# Editing a nanobody against the UPF0311 protein OHS58_03500

The starting design is a 113-residue nanobody modelled against strands and adjoining loops of OHS58_03500, a UPF0311 protein from Actinomycetes. All structures here are computer-generated, and effects on binding are predicted from those structures rather than measured.

Target sequence: MTHPELTMELVARLEVLIAEPIDAGVTPAGHRRVIPITGGRVDGPRVTGEVLGIGADWSVVRGDGVAAVTAKYLIRTDDGVVLTVTNPGAFTAPGIVTSPRIEAPEGPYAWLNDAVLVGTLVPLLDGARPRGVSLQFHQVRVK

Starting nanobody: EVQLVESGGGVVQPGGSLRLSCVASRITSGLYLMAWYRQTPGNQRDWLATIFYGGDTNYADSVKGRFTVSRDNAKNTVYLQMNSLRPEDTALYYCRDIMFDYWGQGTLVTVSS

The predicted pose of the binder on its target:
């Protein structure tokens, strides 16, 4: 018997906007920087809405030199449902992959509670200044 | 913890070339969005070029066509190839990890006859 193949299906494209980082210095966890999330947009195909301006990315550069990130924020869908996103990841060569988790209330988005998601991200720049990140969330399924 | 170290600066004649390197002194996840800046005395640091981990690049108009940023992800290194150098390119050159706002200490480039 062989393992089944996996597929990935796009769930959402996100633009997550940020403000200037708050440098919390070197702690036992590493070099802590907290990056406020100020808003953004979520475009389908499965989730469409806005990123609410109440979250942050709790980044740390660990003693081994690896940057670990955990973003936590809210999405309000266009039909008024509030979703909670927790999106951890580590910046390692050759790329950035995250493992987002989305909590949803009962209703049309409840399937997100059981979805296995992976994420990628690309910086959004205004000239040389980072203004946010572009993300894609994909659902991993057995083919 | 993480340090960026620039190298490759020196003295070169007008029209010459130099290749700058920027390497993390330890393993760093900060190479995903890297940039080069330069600074002359009494002035703010000027942005020159940015390179994304996937290889996409962007350049300031003042250096477009003469400078090329590149990366070797296996070596955690970003390069700035500077061609057709002019006396006004004389500056202290810095690399920066934009995602985490780390800066190197800089490497001096002098273009003079």
């Amino acid at each position: 018997m062989t393992h089944p193949e996996l597929t990935m299906e796009l769930v959402a494209r996100l633009e997550v906007l940020i403000a200037e980082p708050i440098d919390a210095g070197v702690t036992p966890a590493g070099h802590r920087r907290v990056i406020p999330i100020t808003g953004g947009r979520v475009d389908g195909p499965r989730v469409t809405g806005e990123v609410l301006g109440i979250g942050a990315d709790w980044s740390v550069v660990r003693g081994d030199g690896v940057a670990a990130v955990t973003a936590k924020y809210l999405i309000r869908t266009d039909d008024g449902v509030v979703l909670t996103v927790t999106n951890p990841g580590a910046f390692t060569a050759p790329g950035i992959v995250t493992s987002p988790r989305i909590e949803a209330p009962e209703g049309p988005y409840a399937w997100l509670n059981d979805a296995v998601l992976v994420g990628t991200l690309v910086p959004l720049l205004d000239g040389a200044r980072p203004r946010g990140v572009s993300l894609q969330f994909h659902q991993v399924r057995v083919k | 913890e993480v340090q960026l170290v620039e190298s490759g600066g020196g003295v070169v004649q007008p029209g010459g070339s130099l290749r700058l390197s920027c390497v993390a002194s330890r393993i760093t996840s900060g190479l995903y969005l890297m940039a080069w800046y330069r600074q002359t005395p009494g002035n703010q640091r000027d942005w020159l070029a940015t390179i994304f981990y996937g290889g996409d690049t962007n350049y300031a108009d003042s250096v477009k066509g003469r400078f090329t940023v590149s990366r070797d992800n296996a070596k955690n290194t970003v390069y700035l190839q500077m061609n057709s150098l002019r006396p006004e390119d004389t500056a202290l050159y810095y690399c920066r990890d934009i995602m985490f706002d780390y800066w190197g200490q800089g490497t001096l480039v002098t273009v003079s006859s």

Residues are numbered sequentially along each chain, not by an antibody scheme. Target residues are labelled as such, and all others belong to the binder.

All three binding loops, the CDRs, reach the target. In CDR1, Y32 lies against target F91, G95 and I96 and hydrogen-bonds to the backbone of target T92 and G95, while L33 meets target P123 and L125. In CDR2, F52 covers target V122 and P123, and Y53 rests on target G95. The framework adds W47, against target A128.

In CDR3, the backbones of M99 and F100 hydrogen-bond to target R33. M99 also contacts target F91 and P123, and F100 sits against target V61, A67 and F91. I98 touches target P130, and Y102 leans on target H31 and V61, with a hydrogen bond to the histidine.

Each variant is made from the baseline, the best design so far, and compared with it. The starting design is the first baseline.

## Y32F + L33Q + Y53S

Y32F + L33Q + Y53S is predicted to bind far more weakly, so the baseline stays. Y32F removes the hydroxyl from a residue that hydrogen-bonds to the target backbone. L33Q puts a polar amide beside the nonpolar target P123 and L125, and Y53S takes away the ring resting on target G95. Any of these could matter, but the variant cannot be placed reliably, so its contacts are unknown.

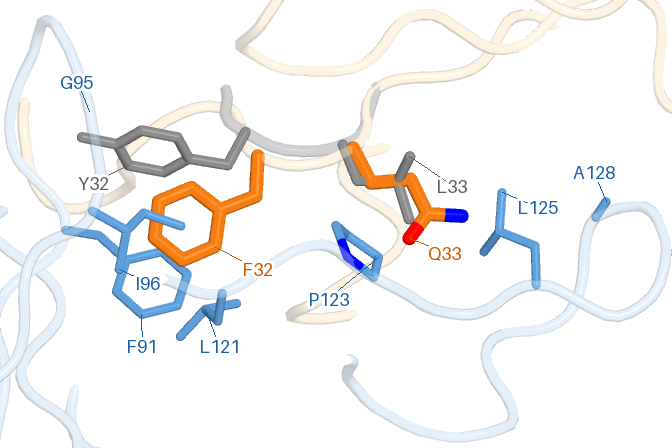
Y32F + L33Q laid onto the earlier pose near target F91, G95, I96, P123 and L125, with old side chains gray, new ones orange and target residues blue. Only one of the repeated predictions is pictured each time, with dashes for its possible hydrogen bonds; the text counts only contacts that most of the models share.

## S29A + F52L

With S29A + F52L, predicted binding is essentially unchanged, and neither edit is kept. Serine and alanine at position 29 both only graze the target around G65 and F91. L52 retains the phenylalanine's contact with target P123 but no longer reaches target V122, which suggests that this contact is dispensable here.

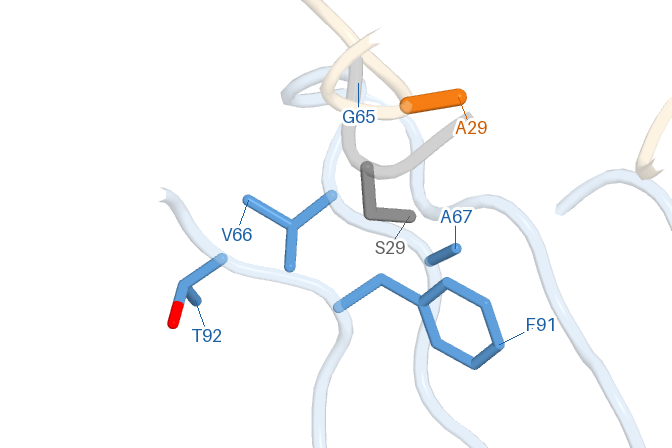
S29A beside target G65, V66, A67, F91 and T92.

## Y32R

Y32R lowers predicted affinity and is dropped. The tyrosine lays a flat ring against target F91, G95 and I96, whereas arginine brings a flexible chain and a positive charge. That is plausibly a poor match for a largely nonpolar patch, though the variant has no dependable pose to confirm it.

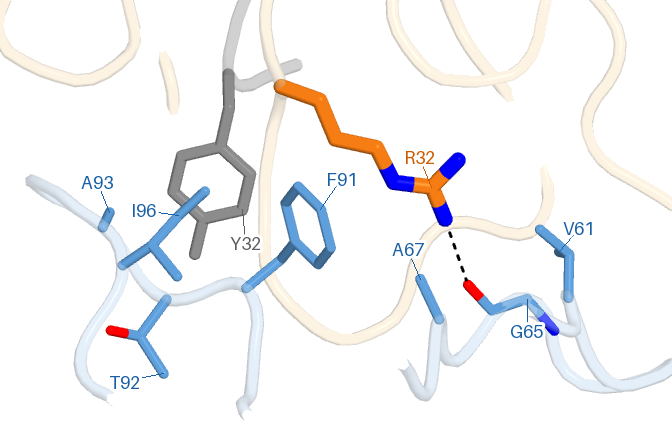
Y32R with target V61, G65, A67, F91, T92, A93 and I96.

## S29I + Y53F

Predicted binding is reduced by S29I + Y53F, and the baseline stands. Isoleucine adds branched bulk where S29 skims target G65 to A67, F91 and T92. Y53F preserves the ring that meets target G95 but removes its hydroxyl. Crowding at position 29 is one possibility, but the pose is uncertain and the two effects cannot be separated.

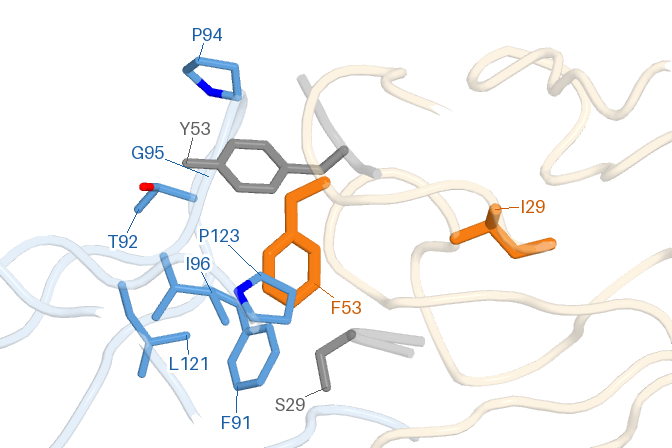
S29I + Y53F with target F91, T92, P94, G95 and I96.

## R26P + S29N + F100W

R26P + S29N + F100W is predicted to weaken binding and is set aside. In the baseline, R26 only brushes target G63 and D64, and S29 is similarly peripheral, while F100 fits against target V61, A67 and F91. Proline restricts the backbone, and the other two edits add bulk. Without a trustworthy pose, the contacts cannot explain the loss.

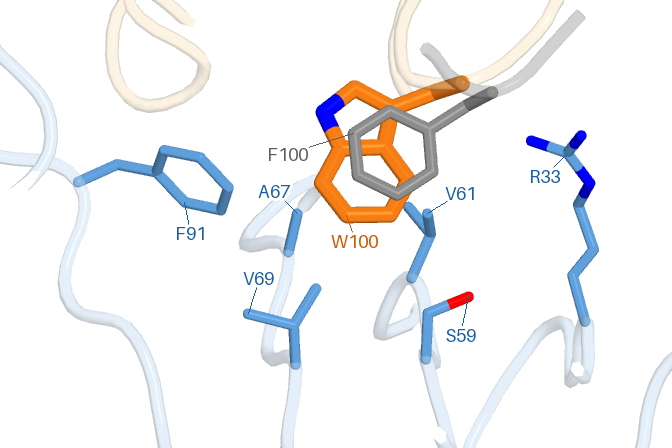
F100W among target R33, S59, V61, A67, V69 and F91.

## F100R

F100R is predicted to bind far more tightly and becomes the baseline. R100 still lies against target V61 and gains a hydrogen bond to the backbone of target G65. It gives up the phenylalanine's contacts with target A67 and F91 and its backbone bond to target R33.

Arginine may suit this spot because its nonpolar stem can cover the valine while its tip donates a hydrogen bond to the loop beyond. Changes elsewhere may contribute too: T28 now bonds to the backbone of target D64, Y53 reaches target A93, and F52 trades target V122 for target L125. Meanwhile, M99 leaves target F91 and Y102 loses its bond to target H31.

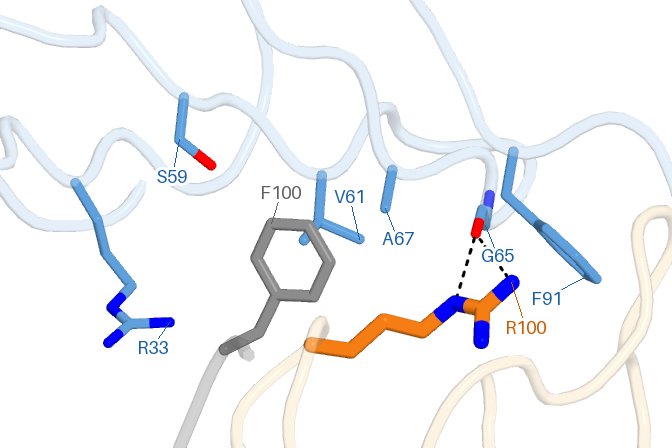
F100R among target R33, V61, G65, A67 and F91.

## R100N

Predicted affinity is much lower with R100N, so arginine stays. N100 still touches target V61, but the bond to target G65 disappears, as does the one between T28 and target D64. New contacts, including a bond from N58 to the backbone of target G127, do not compensate. Asparagine can also donate hydrogen bonds, so the likely shortfall is in reach or positive charge.

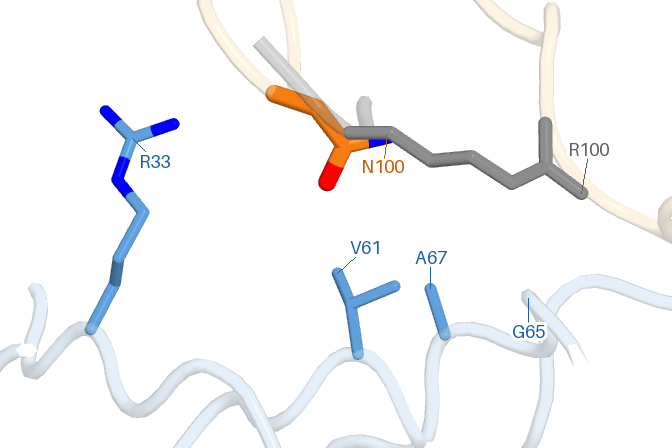
R100N near target R33, V61, G65 and A67.

## T28P

T28P leaves predicted binding about where it was and is not adopted. The threonine's hydrogen bond to the backbone of target D64 gives way to a proline ring resting on target G65 and V66, and S29 settles against target F91. The added packing appears to roughly offset the lost bond.

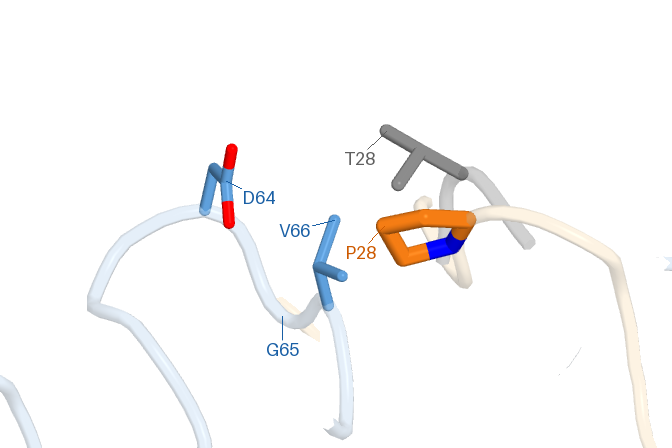
T28P beside target D64, G65 and V66.

## S29F + M99D + R100W

S29F + M99D + R100W is predicted to bind more weakly, and none of its edits is retained. M99 only skims target R33 and I96 in this baseline, whereas D99 forms salt bridges with target R33 and R129. W100 spreads over target H31, R33 and V61 but lacks the bond to target G65, and F29 remains marginal.

The binder also shifts, and L33 leaves target P123 and L125 for target P130. Attractive new charge pairs evidently do not guarantee a net gain when the rest of the interface rearranges.

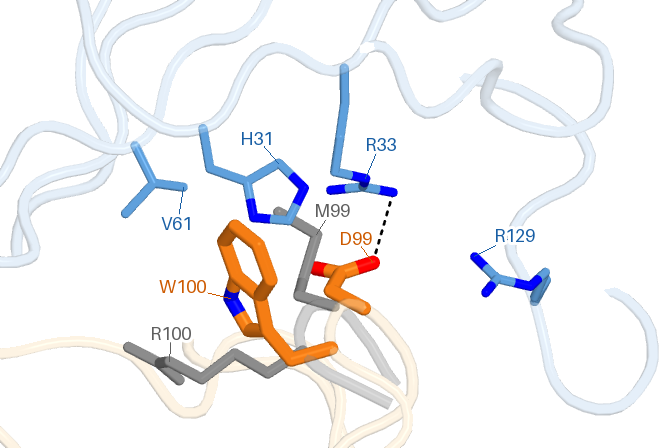
M99D + R100W near target H31, R33, V61 and R129, with the old binder laid onto the new pose.

## S29G + F52W

S29G + F52W improves predicted binding, and both edits enter the baseline. Where serine made only glancing contact, G29 forms a backbone-to-backbone hydrogen bond with target A93, perhaps because glycine lets the loop bend or approach more closely. W52 spans target I96, V122 and P123, a nonpolar surface suited to a broad ring, whereas F52 covered target P123 and L125.

Y32 also gains a bond to the backbone of target T92, and L33 moves from target P123 and L125 to target P130. Either edit, or both, could account for the gain.

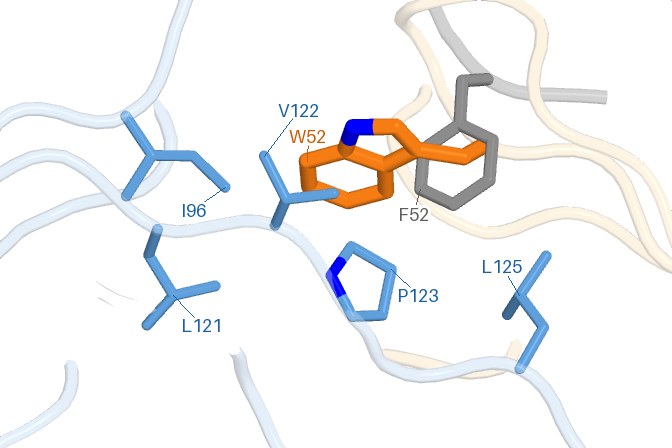
F52W with target I96, L121, V122, P123 and L125.

## Y32H

Y32H makes no appreciable difference to predicted affinity, so the baseline keeps tyrosine. H32 still contacts target F91 and G95 and bonds to the backbone of target A93 and G95. It loses target T92 and I96 but picks up target P94. A smaller ring that can hydrogen-bond seems able to do much the same job.

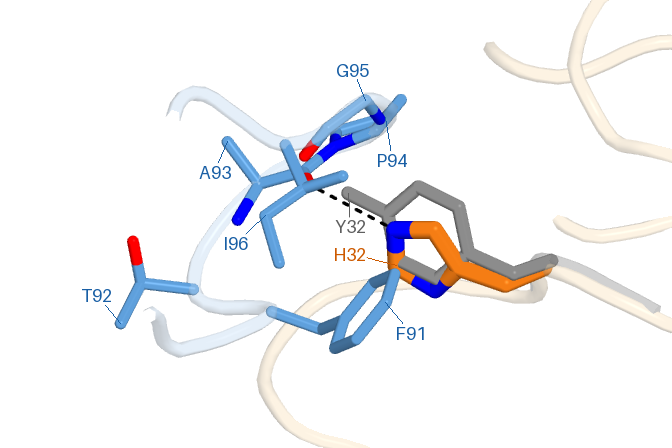
Y32H along the target stretch from F91 to I96.

## N58Y

N58Y is predicted to weaken binding and is discarded. Both side chains touch target L125, but only asparagine hydrogen-bonds to the backbone of target G127. Its short amide probably meets that loop at a distance the longer tyrosine cannot match. I98 also loses a backbone bond to target R33, so the cost may not be purely local.

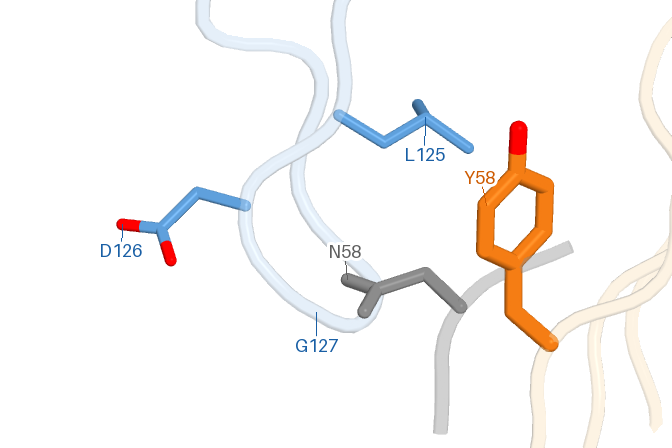
N58Y beside target L125, D126 and G127.

## T28A + Y53L + N58H

Predicted affinity falls with T28A + Y53L + N58H, leaving the baseline in place. A28 still bonds to target D64, backbone to backbone. L53 touches target P94 and G95 but lacks the tyrosine's hydrogen bond to the backbone of target P94. H58 holds neither target L125 nor G127, and Y32 loses several contacts as well. The result fits a useful role for N58, although this variant does not isolate it.

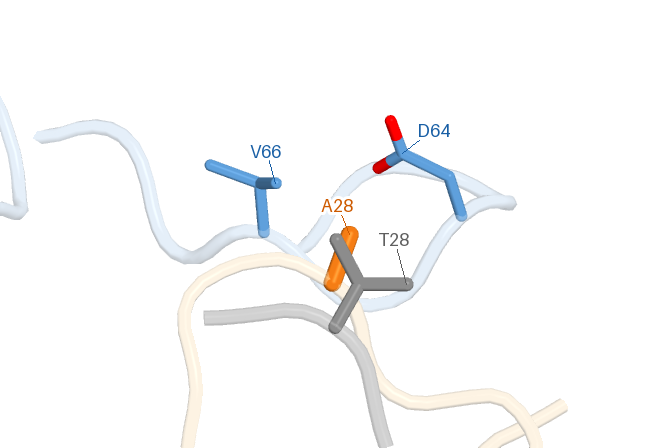
T28A next to target D64 and V66.

## T28P + Y32H + M99F

Predicted affinity is higher with T28P + Y32H + M99F, which becomes the baseline. P28 exchanges the bond to target D64 for a seat on target G65 and V66. H32 preserves the tyrosine's packing against target F91, G95 and I96 and its bonds to target T92 and G95. F99 keeps the methionine's backbone bond to target R33 and contact with target F91, and extends to target I96. L33 also regains target P123 and L125.

T28P and Y32H were each neutral alone, which makes the extra nonpolar packing of F99 a tempting explanation. However, M99F is not tested alone, and the edits may cooperate.

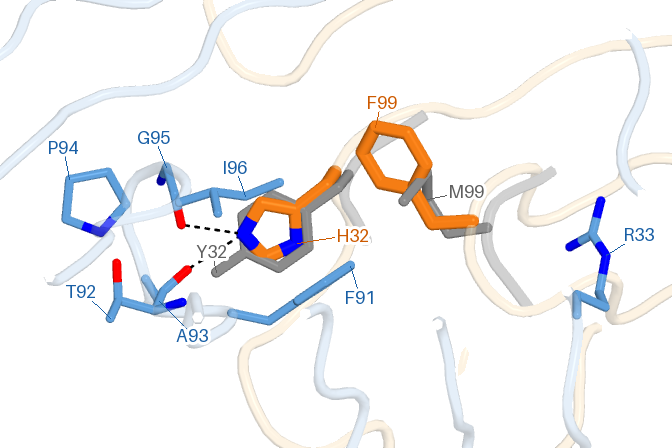
Y32H + M99F with target R33, F91, T92, G95 and I96.

## G29I + T57N + R100K

G29I + T57N + R100K sharply reduces predicted binding and is not carried forward. G29 lightly touches target F91 to A93 in the baseline, and T57 grazes target L125, but neither replacement makes a lasting contact. K100 keeps the positive charge and touches target A67, yet loses target V61 and the bond to target G65.

The pose shifts, taking P28 off target G65 and V66 and H32 off target F91. Bulk at position 29 and the loss of arginine's forked hydrogen-bonding tip are both plausible causes.

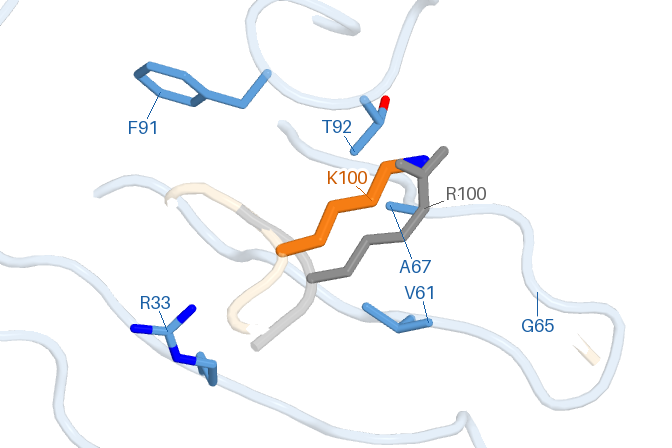
R100K with target R33, V61, G65, A67, F91 and T92.

## G30Y

Predicted binding holds roughly level with G30Y, so glycine remains. G30 has no consistent contact, while Y30 lies across target T92, A93 and P94. Elsewhere, H32 switches a hydrogen bond from target T92 to target A93, R100 loses target A67, and Y102 loses target V61. These losses may cancel the benefit of the added ring.

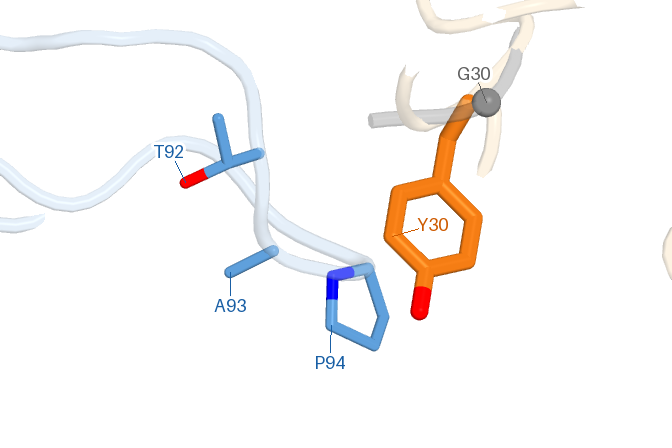
G30Y beside target T92, A93 and P94.

## The final design

The best design overall carries T28P + S29G + Y32H + F52W + M99F + F100R. It is predicted to bind far more tightly than the starting nanobody, and its interface is modelled with confidence.

Final sequence: EVQLVESGGGVVQPGGSLRLSCVASRIPGGLHLMAWYRQTPGNQRDWLATIWYGGDTNYADSVKGRFTVSRDNAKNTVYLQMNSLRPEDTALYYCRDIFRDYWGQGTLVTVSS

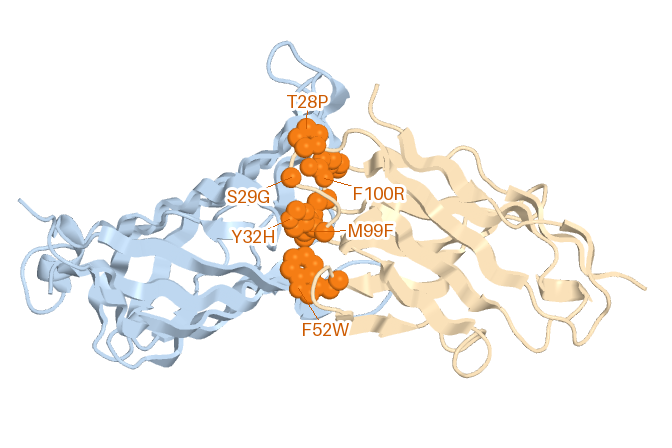
The whole final complex, with the target pale blue, the binder pale orange and side chains that differ from the start as orange spheres.

## What this target wants from a binder

The predictions most clearly favor arginine at binder position 100, lying along target V61 and hydrogen-bonding to the backbone of target G65. Phenylalanine and asparagine fare far worse there. Tryptophan and lysine appear only alongside other edits, always with lower predicted affinity.

Other target loops also offer backbone hydrogen bonds. Position 32 favors a ring with a polar group, tyrosine or histidine, against target F91 to I96. Position 58 favors asparagine, which bonds to target G127.

On the nonpolar surface, the favored design places W52 over target I96, V122 and P123, F99 against target F91 and I96, and L33 on target P123, L125 and P130. The support for W52 and F99 comes from combined edits. The backbones of I98 and F99 hold target R33.

The predictions argue against arginine at 32 and a ring at 58. They also lean toward keeping position 29 small, since every variant with a residue larger than serine there loses ground, though always with other edits present. Above all, they discourage adding contacts at the expense of the hydrogen bonds from R100 and N58 to the target backbone.